Minibinder variants against a CGNR zinc finger protein

The site on this zinc finger CGNR domain-containing protein from Actinomycetota posed a mixed chemical problem. Leucine, alanine and proline offered nonpolar surface to cover, but they lay among acidic side chains and exposed loop backbone, with an arginine-rich helix nearby. A binder had to bury the greasy parts without stranding polar groups away from water or a hydrogen-bonding partner.

Target sequence: MSELGPLTGEPLALDLVNTRPATGDLLTTPGDLRAWLGLQADRFAEARELLATEFTAADLAAVRELREHIARALEHVRAGTRPPAADLEAVNRAQRAAPAISELTWNGETVTATHRRTGTPGARLTTWLAEGAAGLLADPAVATVRQCDAADCVMLFLPAHPRRRWCSAARCGNRVRVARHYKRRKHT

Starting binder sequence: DEEERREEFEELLRRFRYYYRLYREYRGSGDLYYYFKNLYWFRYYYLYLRYYFGDEDFFRRYFN

In silico complex, binder last:
């Protein structure tokens, strides 16, 4: 695992929120969305199933809007305050766009159920992401979500070890910094 | 310190080039998983290099 690479492998909703590091937004085109799904395909069949999709600009906009609602809700939950009702409703609304069902069939001997999600690829994507967000926001563990301790880092993670301070010890625990150094005037 | 900064740039540049080469290698291969995964990684390293080193002459020399 690259210690200088992007933070990945957090709960799905955190991985989504973390697509906006200080270095720049990683979801600026529909192709970027496919690239991010490539990263998620190791863990999620849903991401692998959507990887062949050519998303539209509207699909990207919907994912970016959902990302911002989730980020605001997480900000409040982490602060111990009530999330804005509009942000929770946006996550609820996204879940309603393409909900999954247990589709029943008879195989000759028993009833079987298959997880089915129907709808446009964009709706399936946004609903799947919203389900991940709902699961995280309602999980008591959300109270332990932590922002990286580094001064200019905005990455969020769910610590497996309670003393974890940084999203990456190599990148953010290191002296290698940082928006401040980059923003200082070059001298001649 | 400038030597450490230059060494970090070169390490990150090696990572950028590695993922860029793999992205190119998988283009058109039909393996969408590796194509898009490597695309994401090399873009990440490019944005990182630009953000932290974009004002450096050695960055401009390499990318421009």
């Amino acid at each position: 695992m690259s210690e200088l690479g992007p933070l990945t492998g957090e709960p799905l909703a955190l991985d989504l929120v973390n697509t906006r590091p200080a270095t720049g937004d990683l979801l600026t085109t529909p192709g970027d969305l496919r690239a991010w799904l490539g990263l998620q395909a190791d863990r999620f069949a849903e991401a692998r199933e959507l990887l062949a999709t050519e998303f539209t600009a509207a699909d990207l906009a919907a994912v970016r809007e959902l990302r911002e609602h989730i980020a605001r809700a997480l900000e409040h939950v982490r602060a111990g305050t009530r999330p804005p009702a509009a942000d929770l409703e946006a996550v609820n609304r996204a879940q309603r766009a393409a909900p999954a069902i247990s589709e029943l069939t008879w195989n000759g001997e028993t009833v079987t159920a298959t997880h089915r999600r129907t709808g446009t690829p964009g709706a399936r994507l946004t609903t799947w992401l919203a389900e991940g967000a709902a699961g995280l926001l309602a999980d008591p563990a959300v109270a332990t979500v932590r922002q990286c301790d580094a001064a200019d880092c905005v990455m969020l993670f769910l610590p497996a070890h309670p003393r974890r301070r940084w999203c990456s010890a190599a990148r953010c625990g290191n002296r290698v910094r940082v928006a401040r150094h980059y923003k200082r005037r070059k001298h001649t | 310190d400038e030597e450490e900064r230059r060494e970090e740039f070169e390490e990150l540049l090696r990572r950028f080039r590695y993922y860029y080469r793999l992205y190119r290698e998988y283009r058109g291969s039909g393996d969408l998983y590796y194509y898009f995964k490597n695309l994401y990684w090399f873009r990440y390293y490019y944005l990182y290099l630009r953000y932290y080193f974009g004002d450096e002459d050695f960055f401009r020399r390499y990318f421009n």

All structures and binding outcomes here came from prediction, and none was measured. The 64-residue binder met the target mainly through helix 2, with some support from helix 1. Mutations always refer to the binder, and each candidate was built on and compared with the running best, initially the starting design.

1. E4D+Y45T+Y52L was predicted to weaken binding. In helix 2, Y45 had rested against target L4 and G5 and hydrogen-bonded to target S2 and the G5 backbone, while Y52 had touched target T23 and V178. E4, in helix 1, had no regular partner. The candidate could not be placed reliably, plausibly because the smaller side chains lacked the reach of the rings.

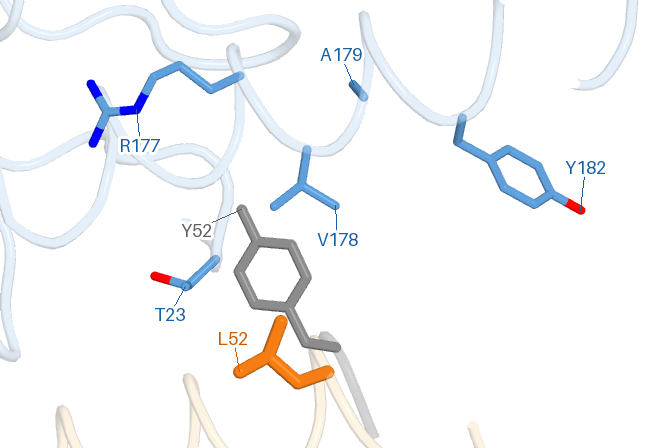
Y52L is shown with the old side chain in gray, the new one in orange, and target residues including T23, V178 and Y182 in blue. In every panel, a dashed line is a polar contact in that particular model; some don't hold up in repeat predictions, and the text doesn't count them.

2. E4Y+Y44L scored far below the running best. Y44, in the middle of helix 2, had covered target G5, P6 and L26 and hydrogen-bonded to the backbone of target L4. Leucine offers neither a flat ring nor a hydroxyl, which may explain why no dependable complex emerged, although an effect of E4Y could not be excluded.

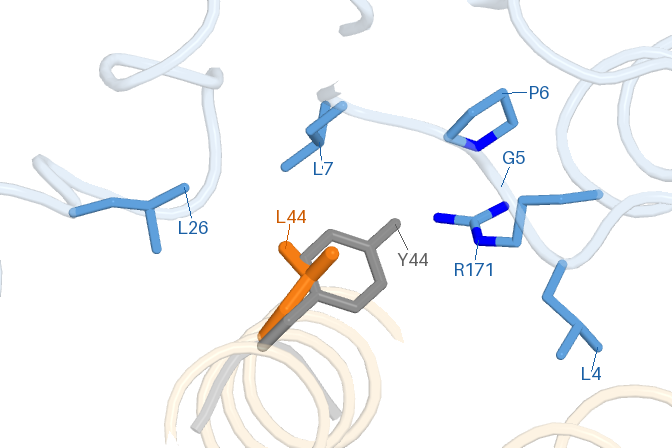
Y44L is shown beside target L4, G5, P6 and L26.

3. L32W+Y44T+Y48I was expected to hurt badly. Along helix 2, L32 had met target L51 and A52, and Y48 had only grazed target T23, R171 and V176. The new binding geometry was uncertain. Losing the Y44 ring again was a likely cause, and threonine and isoleucine also branch close to the backbone, which can be awkward in a helix.

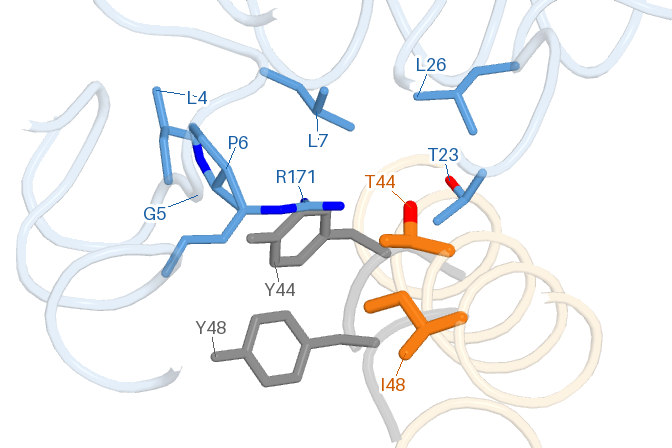
Y44T and Y48I appear with target L4, P6, T23, L26 and R171.

4. Y51N+R60E was predicted to diminish binding. Y51, late in helix 2, had lain against target A22 and T23, whereas R60 in helix 3 had no lasting contact. The candidate found no clear position on the target. Asparagine may have covered the target loop less well, or the charge reversal may have acted indirectly.

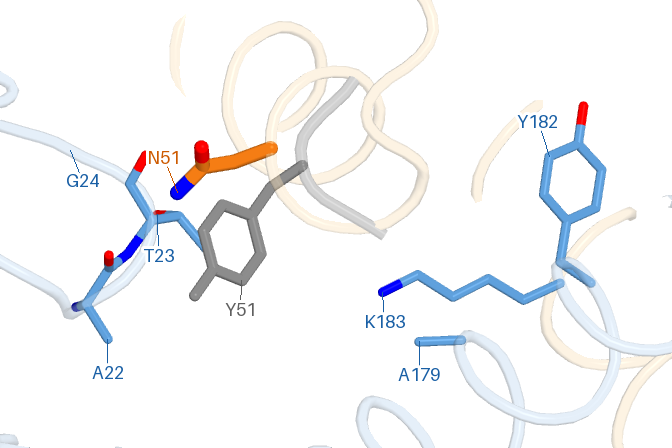
Y51N is shown near target A22, T23 and G24.

5. R5L+Y40R+Y45I was predicted to weaken binding sharply. Y40, in helix 2, had occupied a nonpolar patch formed by target P6, L26, A35, W36 and L39, where burying a charged arginine would probably be costly. The mutations also removed the Y45 hydroxyl and the helix 1 arginine that had hydrogen-bonded to target H181. No trustworthy arrangement was obtained.

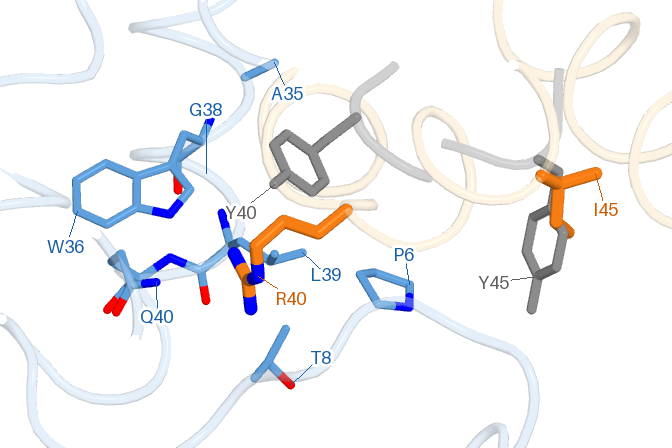
Y40R and Y45I are laid onto the earlier design's pose, with target P6, A35, W36 and L39.

6. Y23M+Y33Q was predicted to strengthen binding greatly and became the running best. Near the start of helix 2, Y33 had touched target A41 and D42 and hydrogen-bonded to the latter. Q33 kept that bond and the A41 contact and also reached target L51, while binder W41 lost touch with target S2. The slimmer, flexible glutamine may have fitted this partly polar spot better. Position 23 in helix 1 had no consistent contact before or after, but its contribution could not be separated.

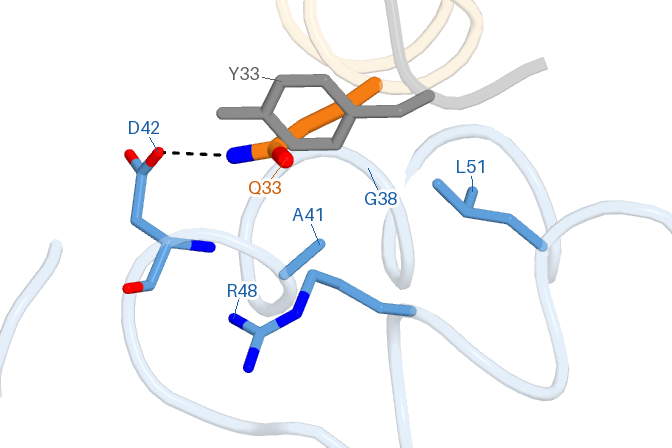
Y33Q is shown among target A41, D42 and L51.

7. Q33W+Y51E scored far below the new running best, and its placement was unresolved. A bulky indole replaced the glutamine that had fitted against target A41, D42 and L51, and a carboxylate replaced the ring on target T23. Crowding at the first site or lost coverage at the second could have been responsible.

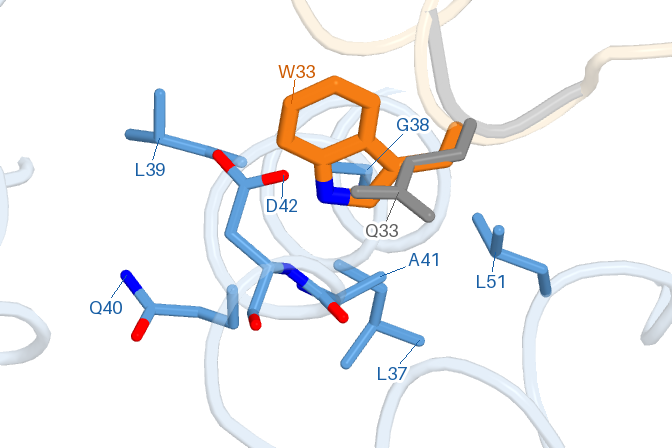
Q33W is overlaid on the earlier design's pose beside target A41, D42 and L51.

8. F36Y+Y40R was expected to hurt severely. F36, a helical turn before Y40, had nestled against target R34, A35 and L51. Both mutations added polarity to a largely nonpolar contact, and no convincing complex resulted. Arginine at 40 was again a suspect, though it was never tried alone.

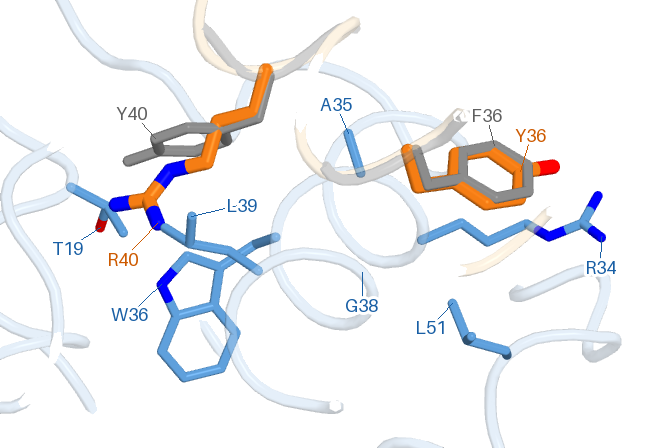
F36Y and Y40R are laid onto the earlier design's pose near target R34, A35, W36, L39 and L51.

9. E3N+K37R+L39P was predicted to diminish binding greatly. In helix 2, K37 had formed a salt bridge with target D42 and touched target L39, while the binder's own L39 had met target A35. Binder E3 had no stable partner. The candidate's position was uncertain, but since arginine preserves the charge, proline was the likelier culprit: it lacks the backbone NH needed in mid-helix.

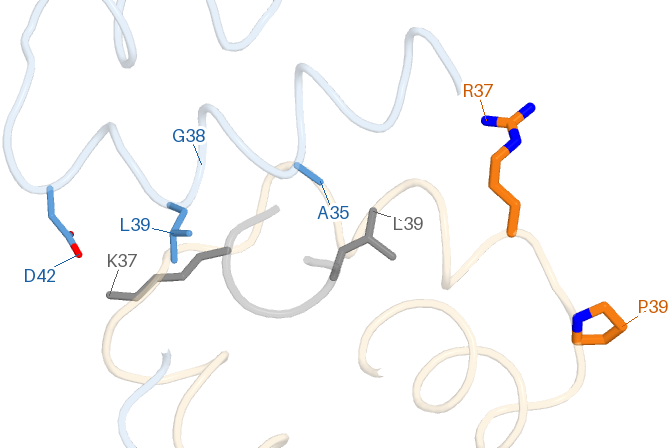
K37R and L39P are superimposed on the earlier design's pose with target A35, G38, L39 and D42.

10. E7D+Q33F+Y52H scored far below the running best. F33 lay against target A41, R48 and L51 but could not hydrogen-bond to target D42. H52 only brushed target T23 and R175, where tyrosine had rested on T23, and position 7 in helix 1 stayed out of contact. Nonpolar contact at 33 apparently did not make up for these losses.

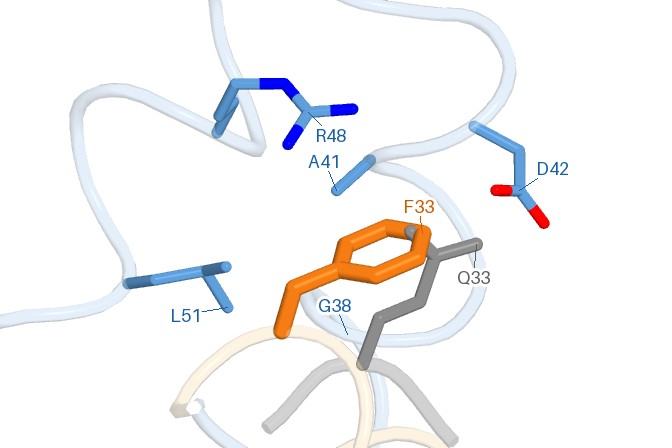
Q33F is shown with target A41, D42, R48 and L51.

11. Q33R+K37T was predicted to weaken binding substantially. R33 still touched target A41 and L51 and formed a salt bridge with target D42. T37 stayed against target L39 but exchanged the lysine's bridge to D42 for a hydrogen bond to the backbone of target G38. These reasonable-looking contacts did not explain so large a drop, though the aspartate may be better served by glutamine and lysine together.

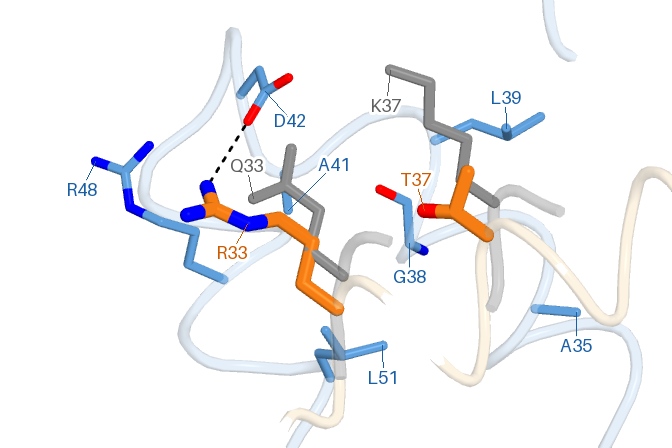
Q33R and K37T appear beside target G38, L39, A41, D42 and L51.

12. R15L+Y40V+R43N was expected to hurt heavily. R43, in helix 2, had paired with target D32 and hydrogen-bonded to the backbone of target L26, and R15 in helix 1 had touched target L4. No reliable bound structure emerged. Asparagine could not supply the salt bridge, and valine was probably too small for the patch that Y40 had filled.

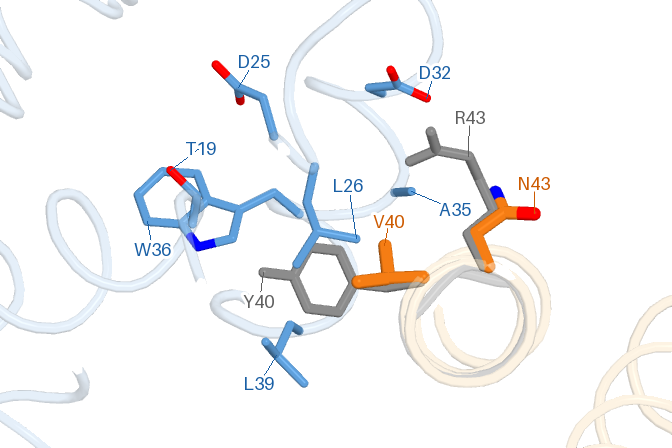
Y40V and R43N are laid onto the earlier design's pose with target L26, D32, A35, W36 and L39.

13. E7R+E8M scored about level with the running best and was not carried forward. In helix 1, E8 gave up a salt bridge with target R175, M8 touched target V178 instead, and position 7 remained free. Binder E11 gained contact with target L4 and binder D55 a hydrogen bond to target Y182, while binder Y52 left target T23. The gains and losses may have cancelled.

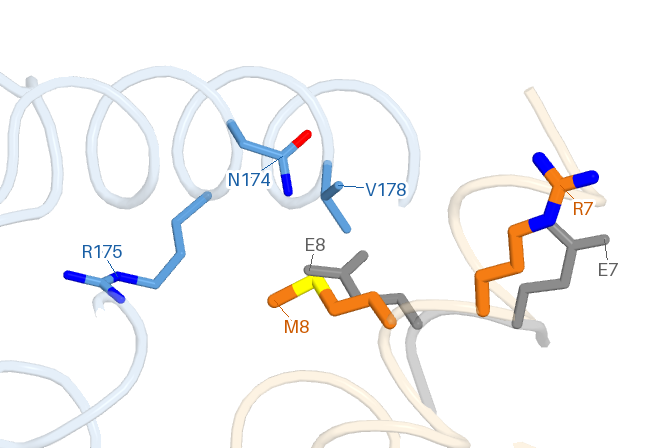
E7R and E8M are shown with target N174, R175 and V178, with the old binder laid onto the new pose.

14. K37Y+Y44N was predicted to diminish binding steeply, and the complex was poorly defined. The mutations removed both the charge paired with target D42 and the ring lying on target L26. The result agreed with earlier losses at these positions without showing which mattered more.

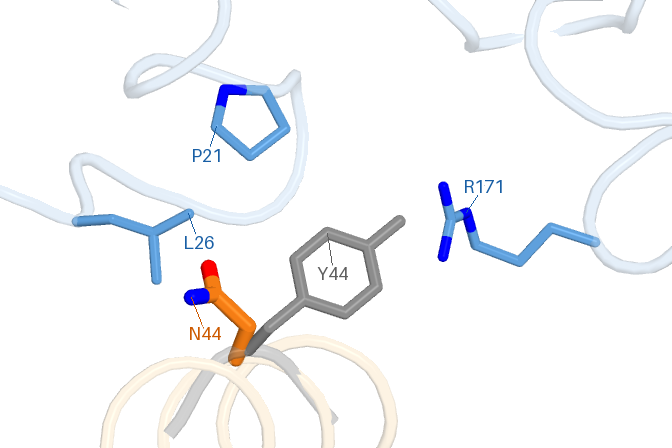
Y44N is overlaid on the earlier design's pose near target P21, L26 and R171.

15. R14Y+Q33M+R43Y scored far below the running best and could not be positioned with any certainty. Methionine resembles glutamine in size but cannot donate a hydrogen bond to target D42, and tyrosine cannot form a salt bridge with target D32. R14 in helix 1 had no persistent contact, so the lost aspartate partners seemed the likelier cause.

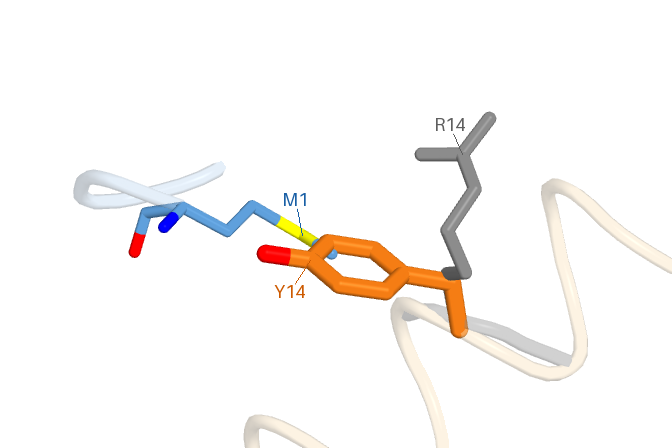
R14Y is laid onto the earlier design's pose beside target M1.

16. E7Q+Y18E+Y19L was predicted to boost binding and became the running best. Of these helix 1 residues, only Y18 had touched the target, at M1, and none of the replacements kept a regular contact. Elsewhere, binder Y44 gained contact with target L4 and a hydrogen bond to the target G5 backbone, and binder Y45 bonded to the target L4 backbone. Binder R15 and W41 lost their contacts with target L4 and L39, respectively. The benefit may have come indirectly, through helix 2 settling against the target's N-terminal loop, and no single mutation could be credited.

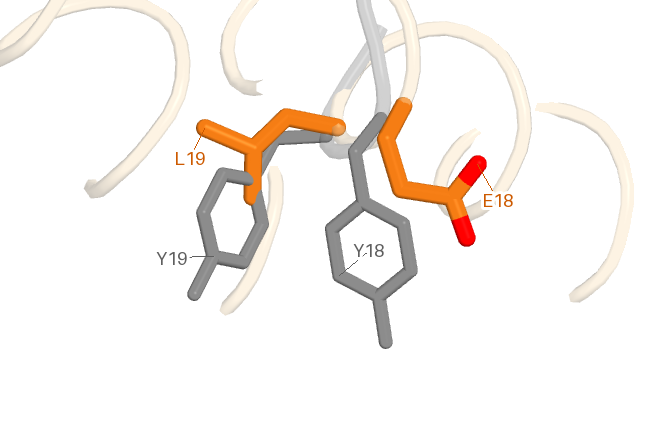
Y18E and Y19L are shown with the old binder laid onto the new pose and no target residue near enough to draw.

17. L39W+R43M was expected to hurt greatly. W39 kept the contact with target A35, reached target G31 and hydrogen-bonded to target D32. M43, however, only skimmed target L26 and D32, losing the arginine's salt bridge to D32 and hydrogen bond to target T28. The binder shifted, its Y44 lost the newly gained contacts, and its E4 lost a salt bridge with target R177. Tryptophan's bulk, the missing charge or both may have displaced it.

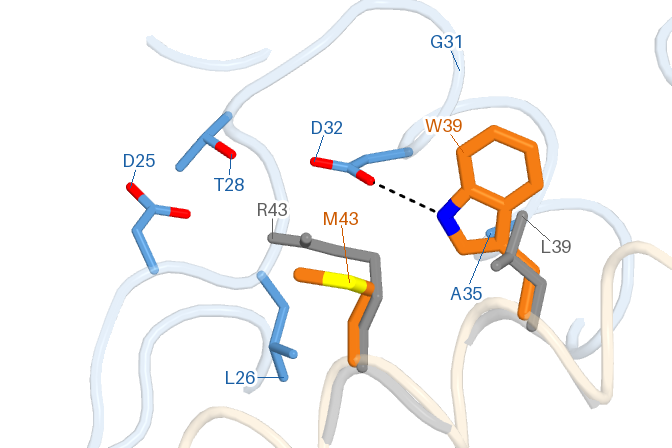
L39W and R43M appear with target L26, T28, G31, D32 and A35.

18. R5K+Q33N was predicted to weaken binding sharply. N33 still hydrogen-bonded to target D42 but, being one methylene shorter, no longer reached target A41 or L51. K5 touched target Y182, whereas R5 had sat near the like charge of target R185. Binder Y45 gained contact with target G5, but binder Y44 lost its L4 contact and G5 bond, and binder L47 left target T23. The change at 5 looked harmless, which suggested that length mattered at 33.

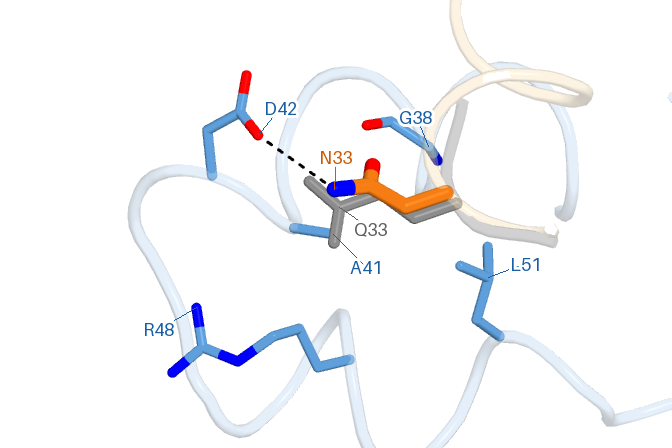
Q33N is shown beside target A41, D42 and L51.

The best design overall was candidate 16, which carried E7Q+Y18E+Y19L+Y23M+Y33Q. It scored far above the start, and its interface was predicted with confidence.

Final binder sequence: DEEERRQEFEELLRRFRELYRLMREYRGSGDLQYYFKNLYWFRYYYLYLRYYFGDEDFFRRYFN

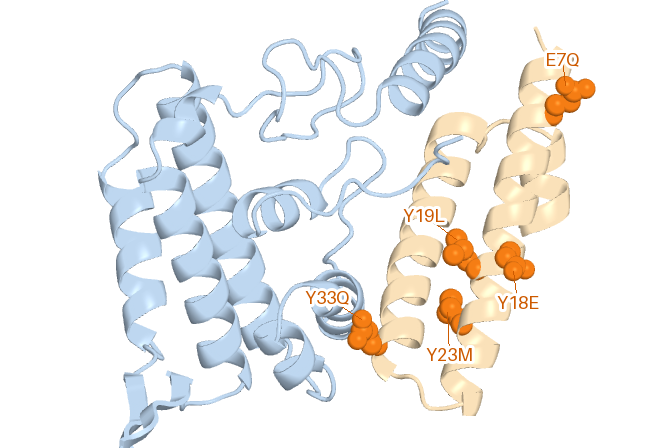
The whole final complex is shown with the target in pale blue, the binder in pale orange and the side chains that differ from the start as orange spheres.

Because mutations always came in groups, the preferences at single positions remained inferences. The predictions favored an unbroken helix 2 with an aromatic face: F36 against target R34, A35 and L51, Y40 in the nonpolar patch around target W36, and Y44 and Y45 providing both rings and hydrogen bonds along target L4 and G5. Binder Y51 and Y52 extended that face over target T23.

Beside the rings, the predictions favored long polar side chains for the target's aspartates: binder K37 for D42, binder R43 for D32, and glutamine at 33, which bonded to D42 while reaching target A41 and L51. Helix 1 positions 7, 8, 18, 19 and 23 tolerated change. The predictions argued against proline within helix 2, charged or small residues at 40, nonaromatic residues at 44 and 45, neutral residues at 37 and 43, and shorter, bulkier or purely nonpolar replacements for Q33.